# Substitutions in a minibinder against centrosomal protein of 44 kDa

The target was centrosomal protein of 44 kDa, from Panpulmonata.

Target sequence: MATGDIKNNIKQLQHELKAAKYPETIDVDGLVNGSPKAYLGIYHYLFTQYSTNFNTDITNSNNELYGKSDMRFMEAVYKILRDMFDYKPQINREQFFSSGYVERKVIMATDILRLVRSAYKPPKSSTFKVAITKEDKKISQKVSISNHN

Starting binder sequence: SEQARLIRRLRALEAQMKRLHEVIQRLRRRLARLEAQGRSPEVRREIAETLERIAEYRRQYREVYRRAAEVSEKLLAVMAAQ

Modelled complex:
Amino acid sequence: MATGDIKNNIKQLQHELKAAKYPETIDVDGLVNGSPKAYLGIYHYLFTQYSTNFNTDITNSNNELYGKSDMRFMEAVYKILRDMFDYKPQINREQFFSSGYVERKVIMATDILRLVRSAYKPPKSSTFKVAITKEDKKISQKVSISNHN
Amino acid sequence: SEQARLIRRLRALEAQMKRLHEVIQRLRRRLARLEAQGRSPEVRREIAETLERIAEYRRQYREVYRRAAEVSEKLLAVMAAQ
Repeated sequence: MATGDIKNNIKQLQHELKAAKYPETIDVDGLVNGSPKAYLGIYHYLFTQYSTNFNTDITNSNNELYGKSDMRFMEAVYKILRDMFDYKPQINREQFFSSGYVERKVIMATDILRLVRSAYKPPKSSTFKVAITKEDKKISQKVSISNHN
Repeated sequence: SEQARLIRRLRALEAQMKRLHEVIQRLRRRLARLEAQGRSPEVRREIAETLERIAEYRRQYREVYRRAAEVSEKLLAVMAAQ
């Protein structure tokens, strides 16, 4: 449901991104201008990095996000939303990649964040993981000449 | 046509990304098996080697993705000009 209050819609989206532990600086200008790139950054995080359990469920539902460029990535996102969440977006893929539909894009991103966050918990800091990770990083740093990842 | 050529280029780059992803996933499964074997010096060396291989394939994946993003921008521009 479009409200016509873009400022409030952006505030809600920013709140959901913070709650999801979005790790990048929020590109507010891109979001307000309907930039597909700004929204793609959100969806890449949410669908590939937000939750290991979510990634496992995506794979088990016969969906795939890797090896896809932007247009095919969003096609897969739309299929995941339909298959796993029974969610009907206000805009289609072609409209997503246009420069318009700003209010609908913001509302859609907020809705999707809420759907995923209600089903999957965000990353949490863990004292146990930190201890294990430090030892593994030390070993990787001794051998790796670039990125150990 | 220009559009058809760009689509074929994009599909080739996507196939390359998919192959790189499959190698990375195989290495991640190997890493999980090694981590279950404990912390002997030999196992730690194999973990470090596996992590280094994963990092190299992730770098290659990022480069191919960058090239695919360039092609995708061109394709969107061609489609918008219709």

All structures and binding outcomes described here were predicted computationally, not measured.

## Step 1: M17N and R62A

Predicted binding was reduced relative to the starting design, which served as the first reference. Binder Met17, on helix 1, had packed against target Gly67, while Arg62, on helix 2, had grazed target Asn147. The variant could not be placed confidently. Short, polar asparagine may have been a poor stand-in for methionine, but either substitution could have been responsible.

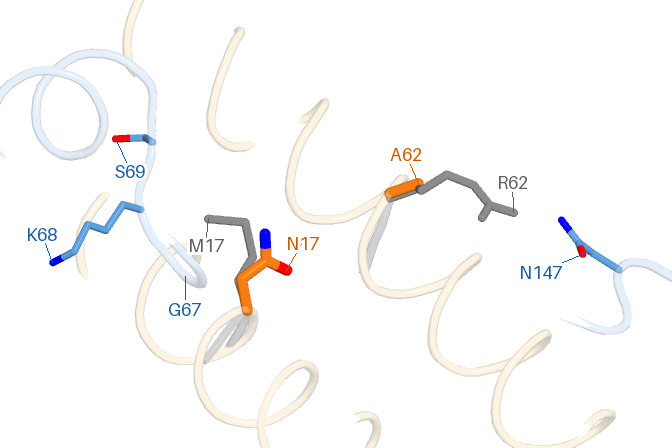
M17N and R62A overlaid on the earlier pose, with old side chains gray, new ones orange, and target Gly67, Lys68, Ser69 and Asn147 blue. Here and below, any dashes link polar atoms that lie close in one sampled model; only those that persist from model to model count as bonds in the text.

## Step 2: E14D and A68Y

This pair ranked lower and gave no reliable pose. Binder Glu14 had packed along the target's Gly67–Ser69 loop, hydrogen-bonded to Ser69, including its backbone, and formed a salt bridge with target Arg72. Binder Ala68 had only brushed Ser69. Shortening the acid or crowding the loop with tyrosine could each have done harm.

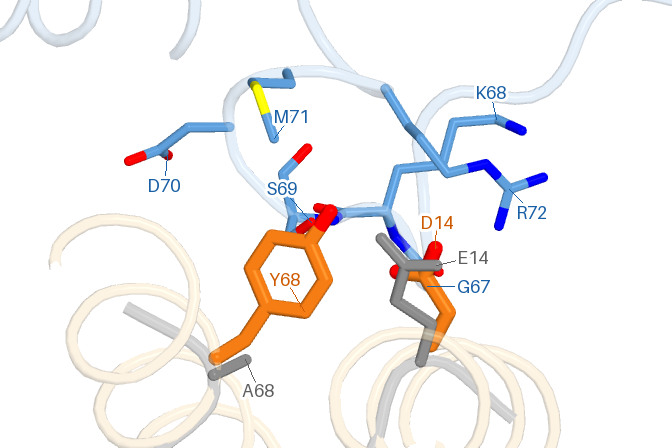
E14D and A68Y overlaid on the earlier pose beside target Gly67 through Arg72.

## Step 3: H21L and R39W

Predicted affinity was lower, and the binder's position became uncertain. Its His21 had rested against target Tyr66, a ring-to-ring pairing that leucine could not reproduce. Arg39, in the binder's loop, had no lasting target contact, which made H21L the likelier cause, although it was not tested alone.

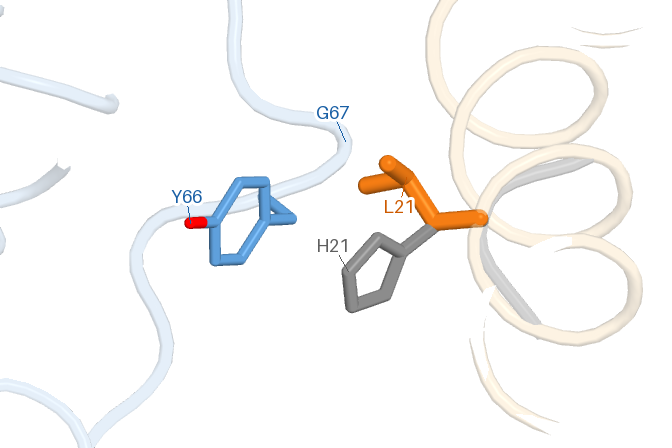
H21L overlaid on the earlier pose near target Tyr66 and Gly67.

## Step 4: E14D

On its own, E14D reduced predicted binding and left no dependable pose. Aspartate kept the charge but was one methylene shorter, suggesting that the binder needed glutamate's reach to engage target Ser69 and Arg72 together. This substitution could account for the loss in step 2 without any contribution from A68Y.

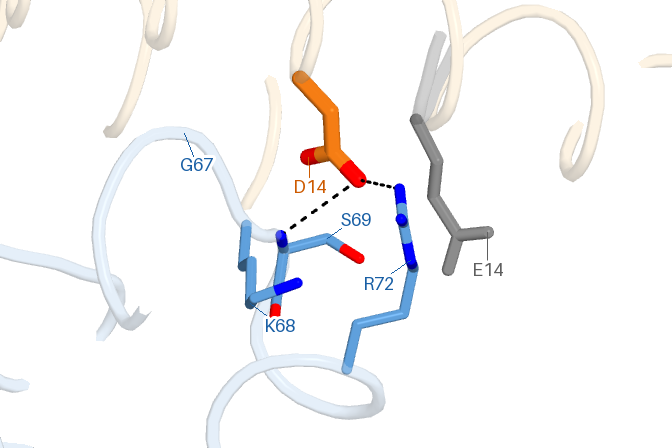
E14D beside target Gly67, Lys68, Ser69 and Arg72.

## Step 5: E35R and R62E

The modelled interface improved, and this variant became the reference. Binder Glu35 had made no steady contact, whereas Arg35, late in helix 1, formed a salt bridge with target Asp136. Binder Glu62 lost arginine's light touch on target Asn147. The pose shifted, bringing binder Leu51 against Asp136 too. Offering a positive charge to an acidic target helix was a plausible source of the gain, though the two charge reversals were not separated.

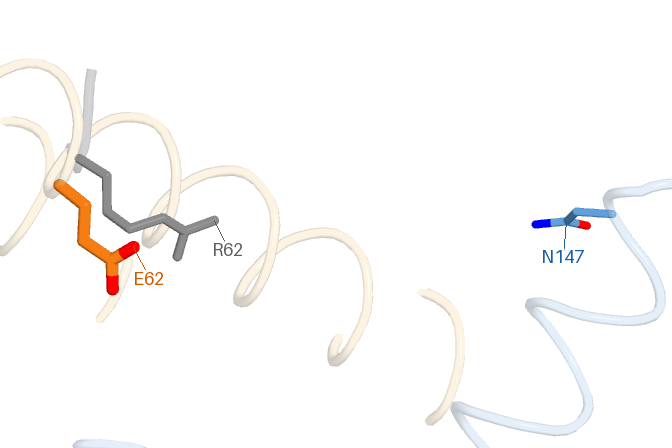
R62E near target Asn147.

## Step 6: K18R, R66E and S72T

These substitutions ranked higher, and all were carried into the new reference. In the previous pose, binder Lys18 had only skimmed target Gly67; Arg18 packed against it. Binder Thr72 retained serine's faint contacts with target Ser69 and Asp70 and also brushed Met71. Binder position 66 stayed clear of the target. With the pose moving as well, no single substitution could take the credit.

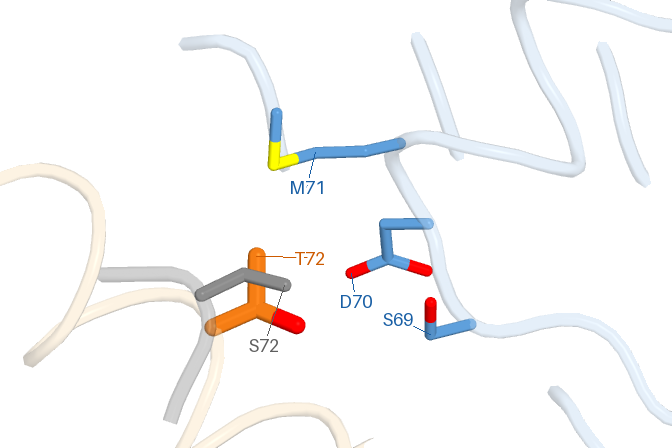
S72T beside target Ser69, Asp70 and Met71.

## Step 7: H21N, R28M and R58D

Predicted binding fell, with no trustworthy pose. Of the binder residues replaced, only His21 had a steady contact, against target Tyr66; Arg28 and Arg58 had none. As in step 3, removing the histidine ring accompanied a loss, but the other substitutions, which removed positive charge, could also have contributed.

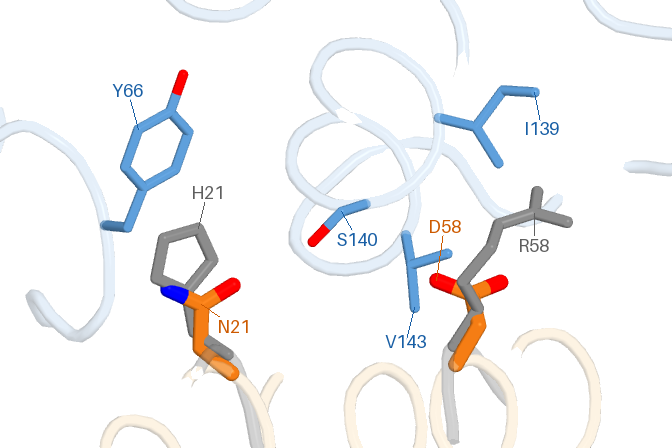
H21N and R58D overlaid on the earlier pose with target Tyr66, Ile139, Ser140 and Val143.

## Step 8: I24R and E62D

Predicted affinity was essentially unchanged, so the reference stood. Binder Arg24 grazed target Asn149, where isoleucine had made no steady contact. Shortening the binder's acid at 62 traded a faint contact with target Ser146 for one with His148. The pose moved and binder Met17 gained packing against target Lys68, without a net benefit.

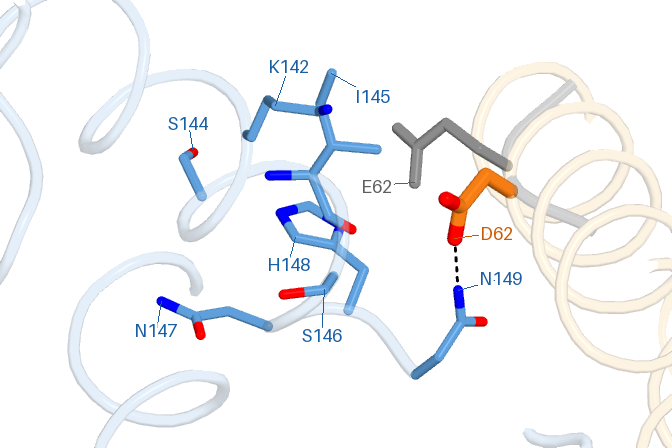
E62D beside target Lys142 and Ser144 through Asn149.

## Step 9: R35W

The variant ranked about level with the reference and was not kept. In the reference pose, binder Arg35 no longer held its salt bridge and merely brushed target Ile132. Tryptophan found no steady partner as the pose shifted. There was probably little to lose here, a reminder that a residue's contacts can change after substitutions elsewhere.

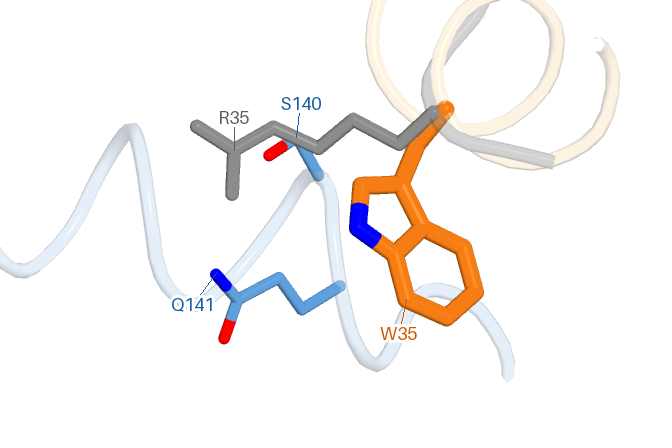
R35W near target Ser140 and Gln141, with the old binder overlaid on the new pose.

## Step 10: L10H, R28H and L31Y

The modelled interface deteriorated sharply, and no confident placement remained. Binder Leu10 had packed against target Ser69, while Arg28 and Leu31 had no stable target contacts. A more polar, rigid histidine may have fitted poorly against the loop, although the substitutions farther along helix 1 could not be excluded.

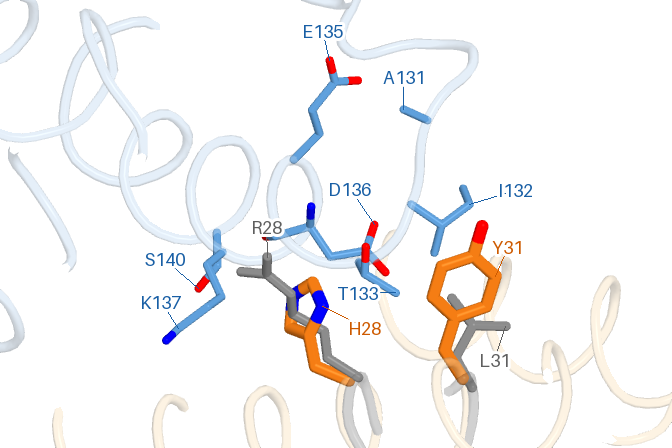
R28H and L31Y overlaid on the earlier pose near target Ala131, Ile132, Thr133 and Asp136.

## Step 11: A32I and L76M

Predicted binding was reduced. Binder Leu76, late in helix 2, had packed against target Phe97; in a shifted pose, methionine reached both Phe97 and target Met71. Binder position 32 had no steady contact either way. The added contact did not explain the loss, though β-branched isoleucine generally favors a helix less than alanine does.

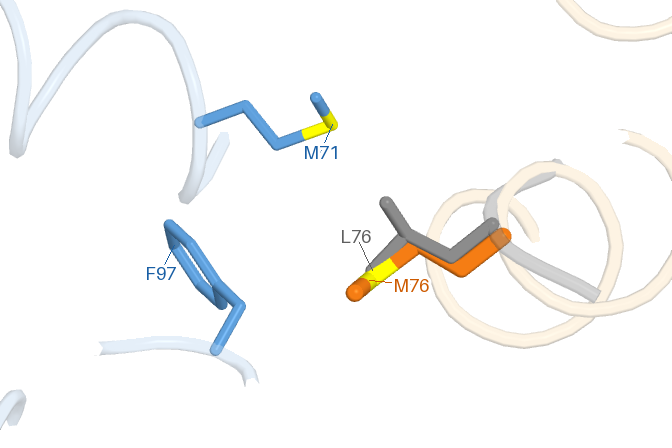
L76M beside target Met71 and Phe97, with the old binder overlaid on the new pose.

## Step 12: R59Y

This single substitution ranked far lower and left the pose unresolved. Binder Arg59, on helix 2, had no steady target contact, so no lost interaction explained the result. The missing charge or the new ring may have acted indirectly.

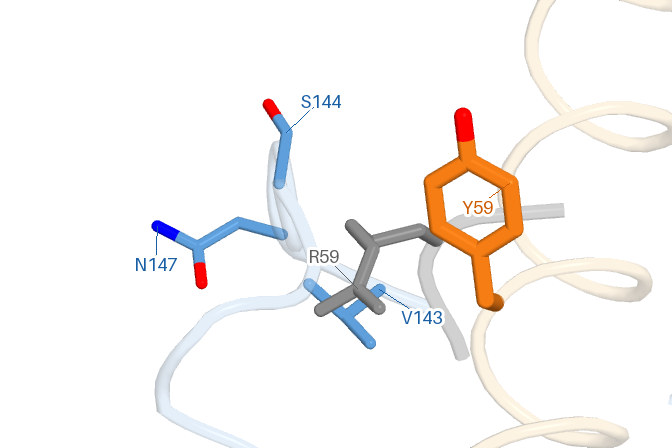
R59Y near target Val143, Ser144 and Asn147.

## Step 13: R18H

Predicted binding stayed about the same, and arginine was retained. Binder His18 exchanged packing on target Gly67 for a hydrogen bond to target Glu64. As the pose shifted, binder Leu51 met target Glu135 and binder Glu62 met target Lys142. Position 18 appeared to have more than one workable way of meeting the loop.

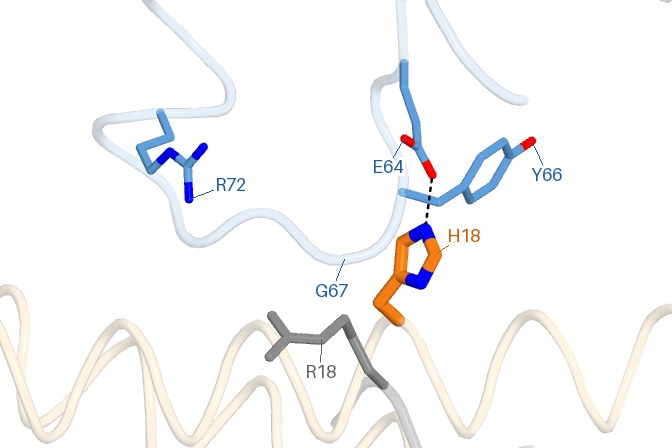
R18H with target Glu64, Tyr66, Gly67 and Arg72.

## Step 14: R18K and L76V

The ranking hardly moved, and neither substitution was adopted. Binder Lys18 only grazed target Gly67, where arginine had packed, and the smaller Val76 still reached target Phe97 in an adjusted pose. Both positions seemed tolerant of conservative changes, which also cast doubt on K18R as the sole source of the gain in step 6.

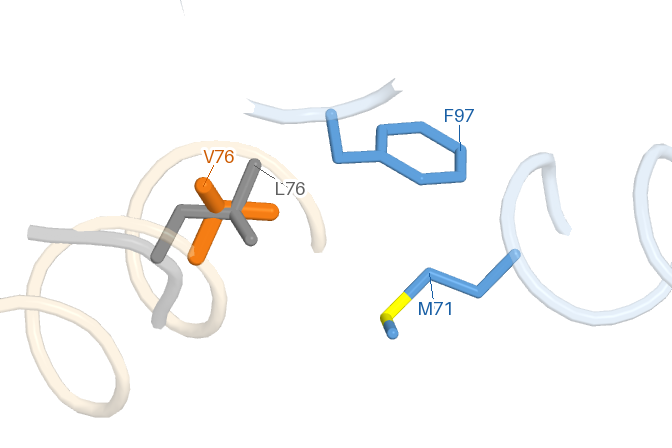
L76V beside target Met71 and Phe97.

## Step 15: E62R

Predicted affinity was much higher, making this the new reference. The restored binder Arg62 only brushed target Ser146, as glutamate had, while binder Met17 gained packing on target Lys68. That packing had appeared without benefit in step 8, so these contacts did not explain the size of the gain. A longer-range charge effect was possible. In hindsight, step 5 may have improved despite R62E.

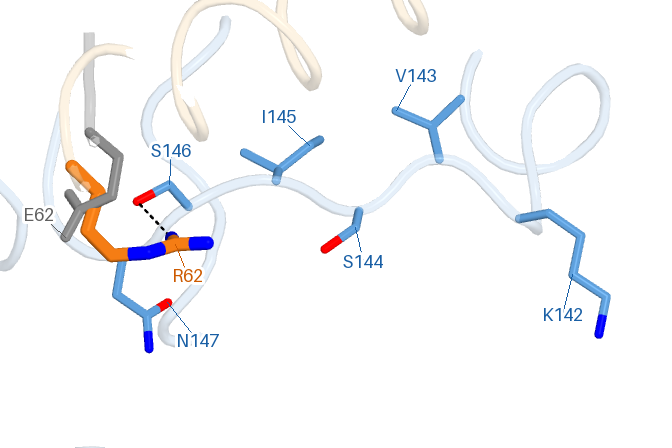
E62R beside target Lys142 through Asn147.

## Step 16: I24F and R35F

The modelled interface deteriorated and the pose shifted. In the current reference, binder Arg35 had hydrogen-bonded to the backbone of target Ala131, packed on Thr133 and formed a salt bridge with Asp136. Phe35 kept none of this, and binder Phe24 lost isoleucine's slight contact with target Asn149. Unlike in step 9, the arginine had substantial interactions to give up, which probably mattered, although I24F may have shared the cost.

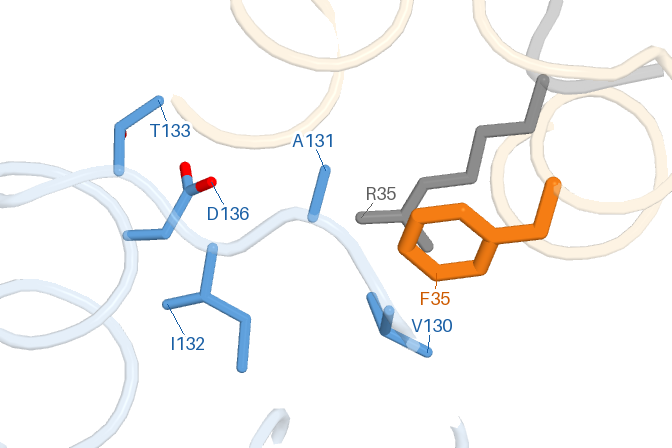
R35F with target Val130 through Thr133 and Asp136.

## Step 17: R58F and Y65S

Predicted binding dropped steeply, with no credible pose. Binder Arg58 had packed against target Val130 and Asn149 and hydrogen-bonded to the Asn149 backbone. Binder Tyr65 had both packed against and hydrogen-bonded to target His44 and Asp70. Phenylalanine could not donate arginine's hydrogen bond, and serine offered a hydroxyl without tyrosine's reach or ring. Either loss could have been decisive.

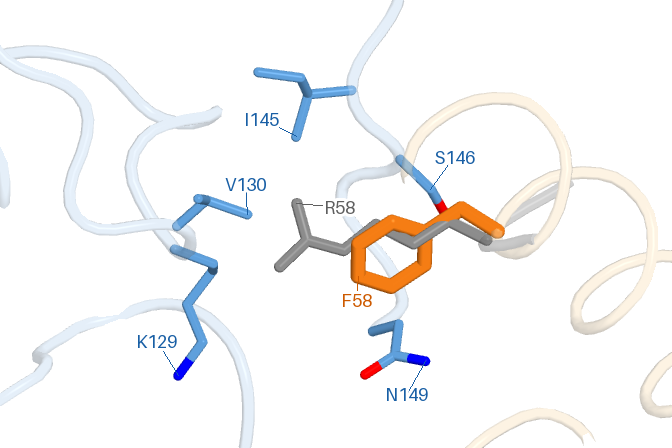
R58F overlaid on the earlier pose near target Lys129, Val130, Ile145, Ser146 and Asn149.

## Step 18: R44H, R58K and R62E

This combination ranked much lower. Binder His44 preserved arginine's packing on target Ile139, but Lys58 lost the contacts with target Val130 and Asn149 despite keeping the charge. Binder Glu62 lost the light touch on target Ser146. Undoing the substitution from step 15 may have explained much of the fall, so the separate cost of R58K remained uncertain.

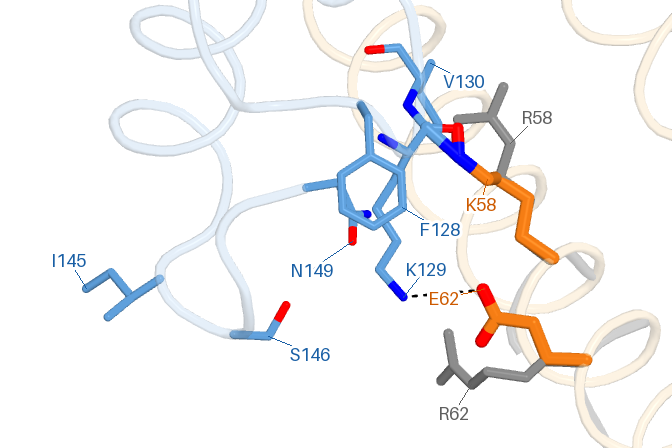
R58K and R62E with target Phe128 through Val130, Ile145, Ser146 and Asn149.

## Step 19: E14A and Y65I

Predicted affinity was far lower, and the binder had no reliable placement. Alanine removed the carboxylate through which binder Glu14 had engaged target Ser69 and Arg72. Isoleucine removed the ring and hydroxyl that binder Tyr65 had presented to target His44 and Asp70. Neighboring polar anchors were thus probably lost together.

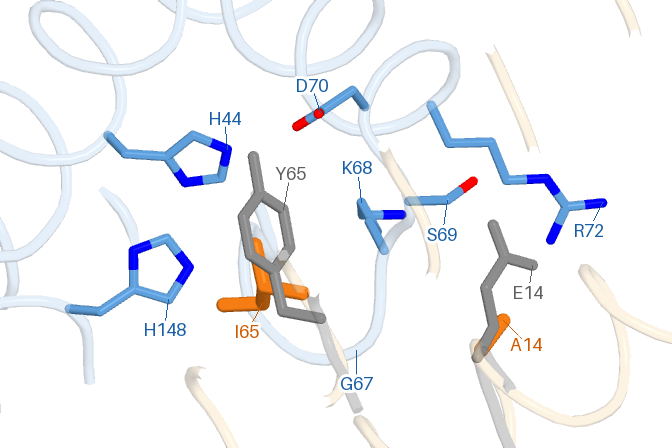
E14A and Y65I overlaid on the earlier pose with target His44, Gly67 through Asp70, and Arg72.

## The final design

The best design came from step 15. It carried K18R, E35R, R66E and S72T, with position 62 back to arginine. It ranked far above the start, and its predicted interface was confident.

Final binder sequence: SEQARLIRRLRALEAQMRRLHEVIQRLRRRLARLRAQGRSPEVRREIAETLERIAEYRRQYREVYERAAEVTEKLLAVMAAQ

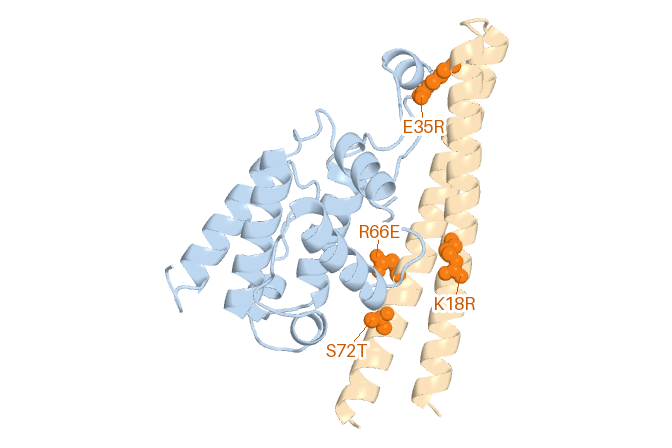
The final complex, with the target pale blue, the binder pale orange and side chains that differ from the start as orange spheres.

## What this target wants from a binder

The predictions favored a binder that held the target's Tyr66–Arg72 stretch with both helices. The clearest need was glutamate at binder position 14, long enough to reach target Ser69 and Arg72. Around it, the favored design kept nonpolar Leu10 and Met17 against the loop, the His21 ring against target Tyr66, and Tyr65 against target His44 and Asp70, although these were only changed in combinations. Binder Tyr61, never varied, hydrogen-bonded to the target Gly67 backbone. A nonpolar leucine or valine at 76 suited target Phe97, and position 18 accepted arginine, lysine or histidine.

Along the target's Val130–Asn149 stretch, the predictions favored binder arginines: at 35 for target Asp136 and the Ala131 backbone, at 58 for target Val130 and Asn149, and most clearly at 62, despite its slight contact. Binder Arg44, Ile47 and Leu51 supplied packing in this region.

The predictions argued against shortening Glu14, placing an acid at 62 or putting tyrosine at 59. More tentatively, they disfavored removing the rings at 21 and 65, or replacing Arg35 and Arg58 with aromatic residues once those arginines had engaged the target.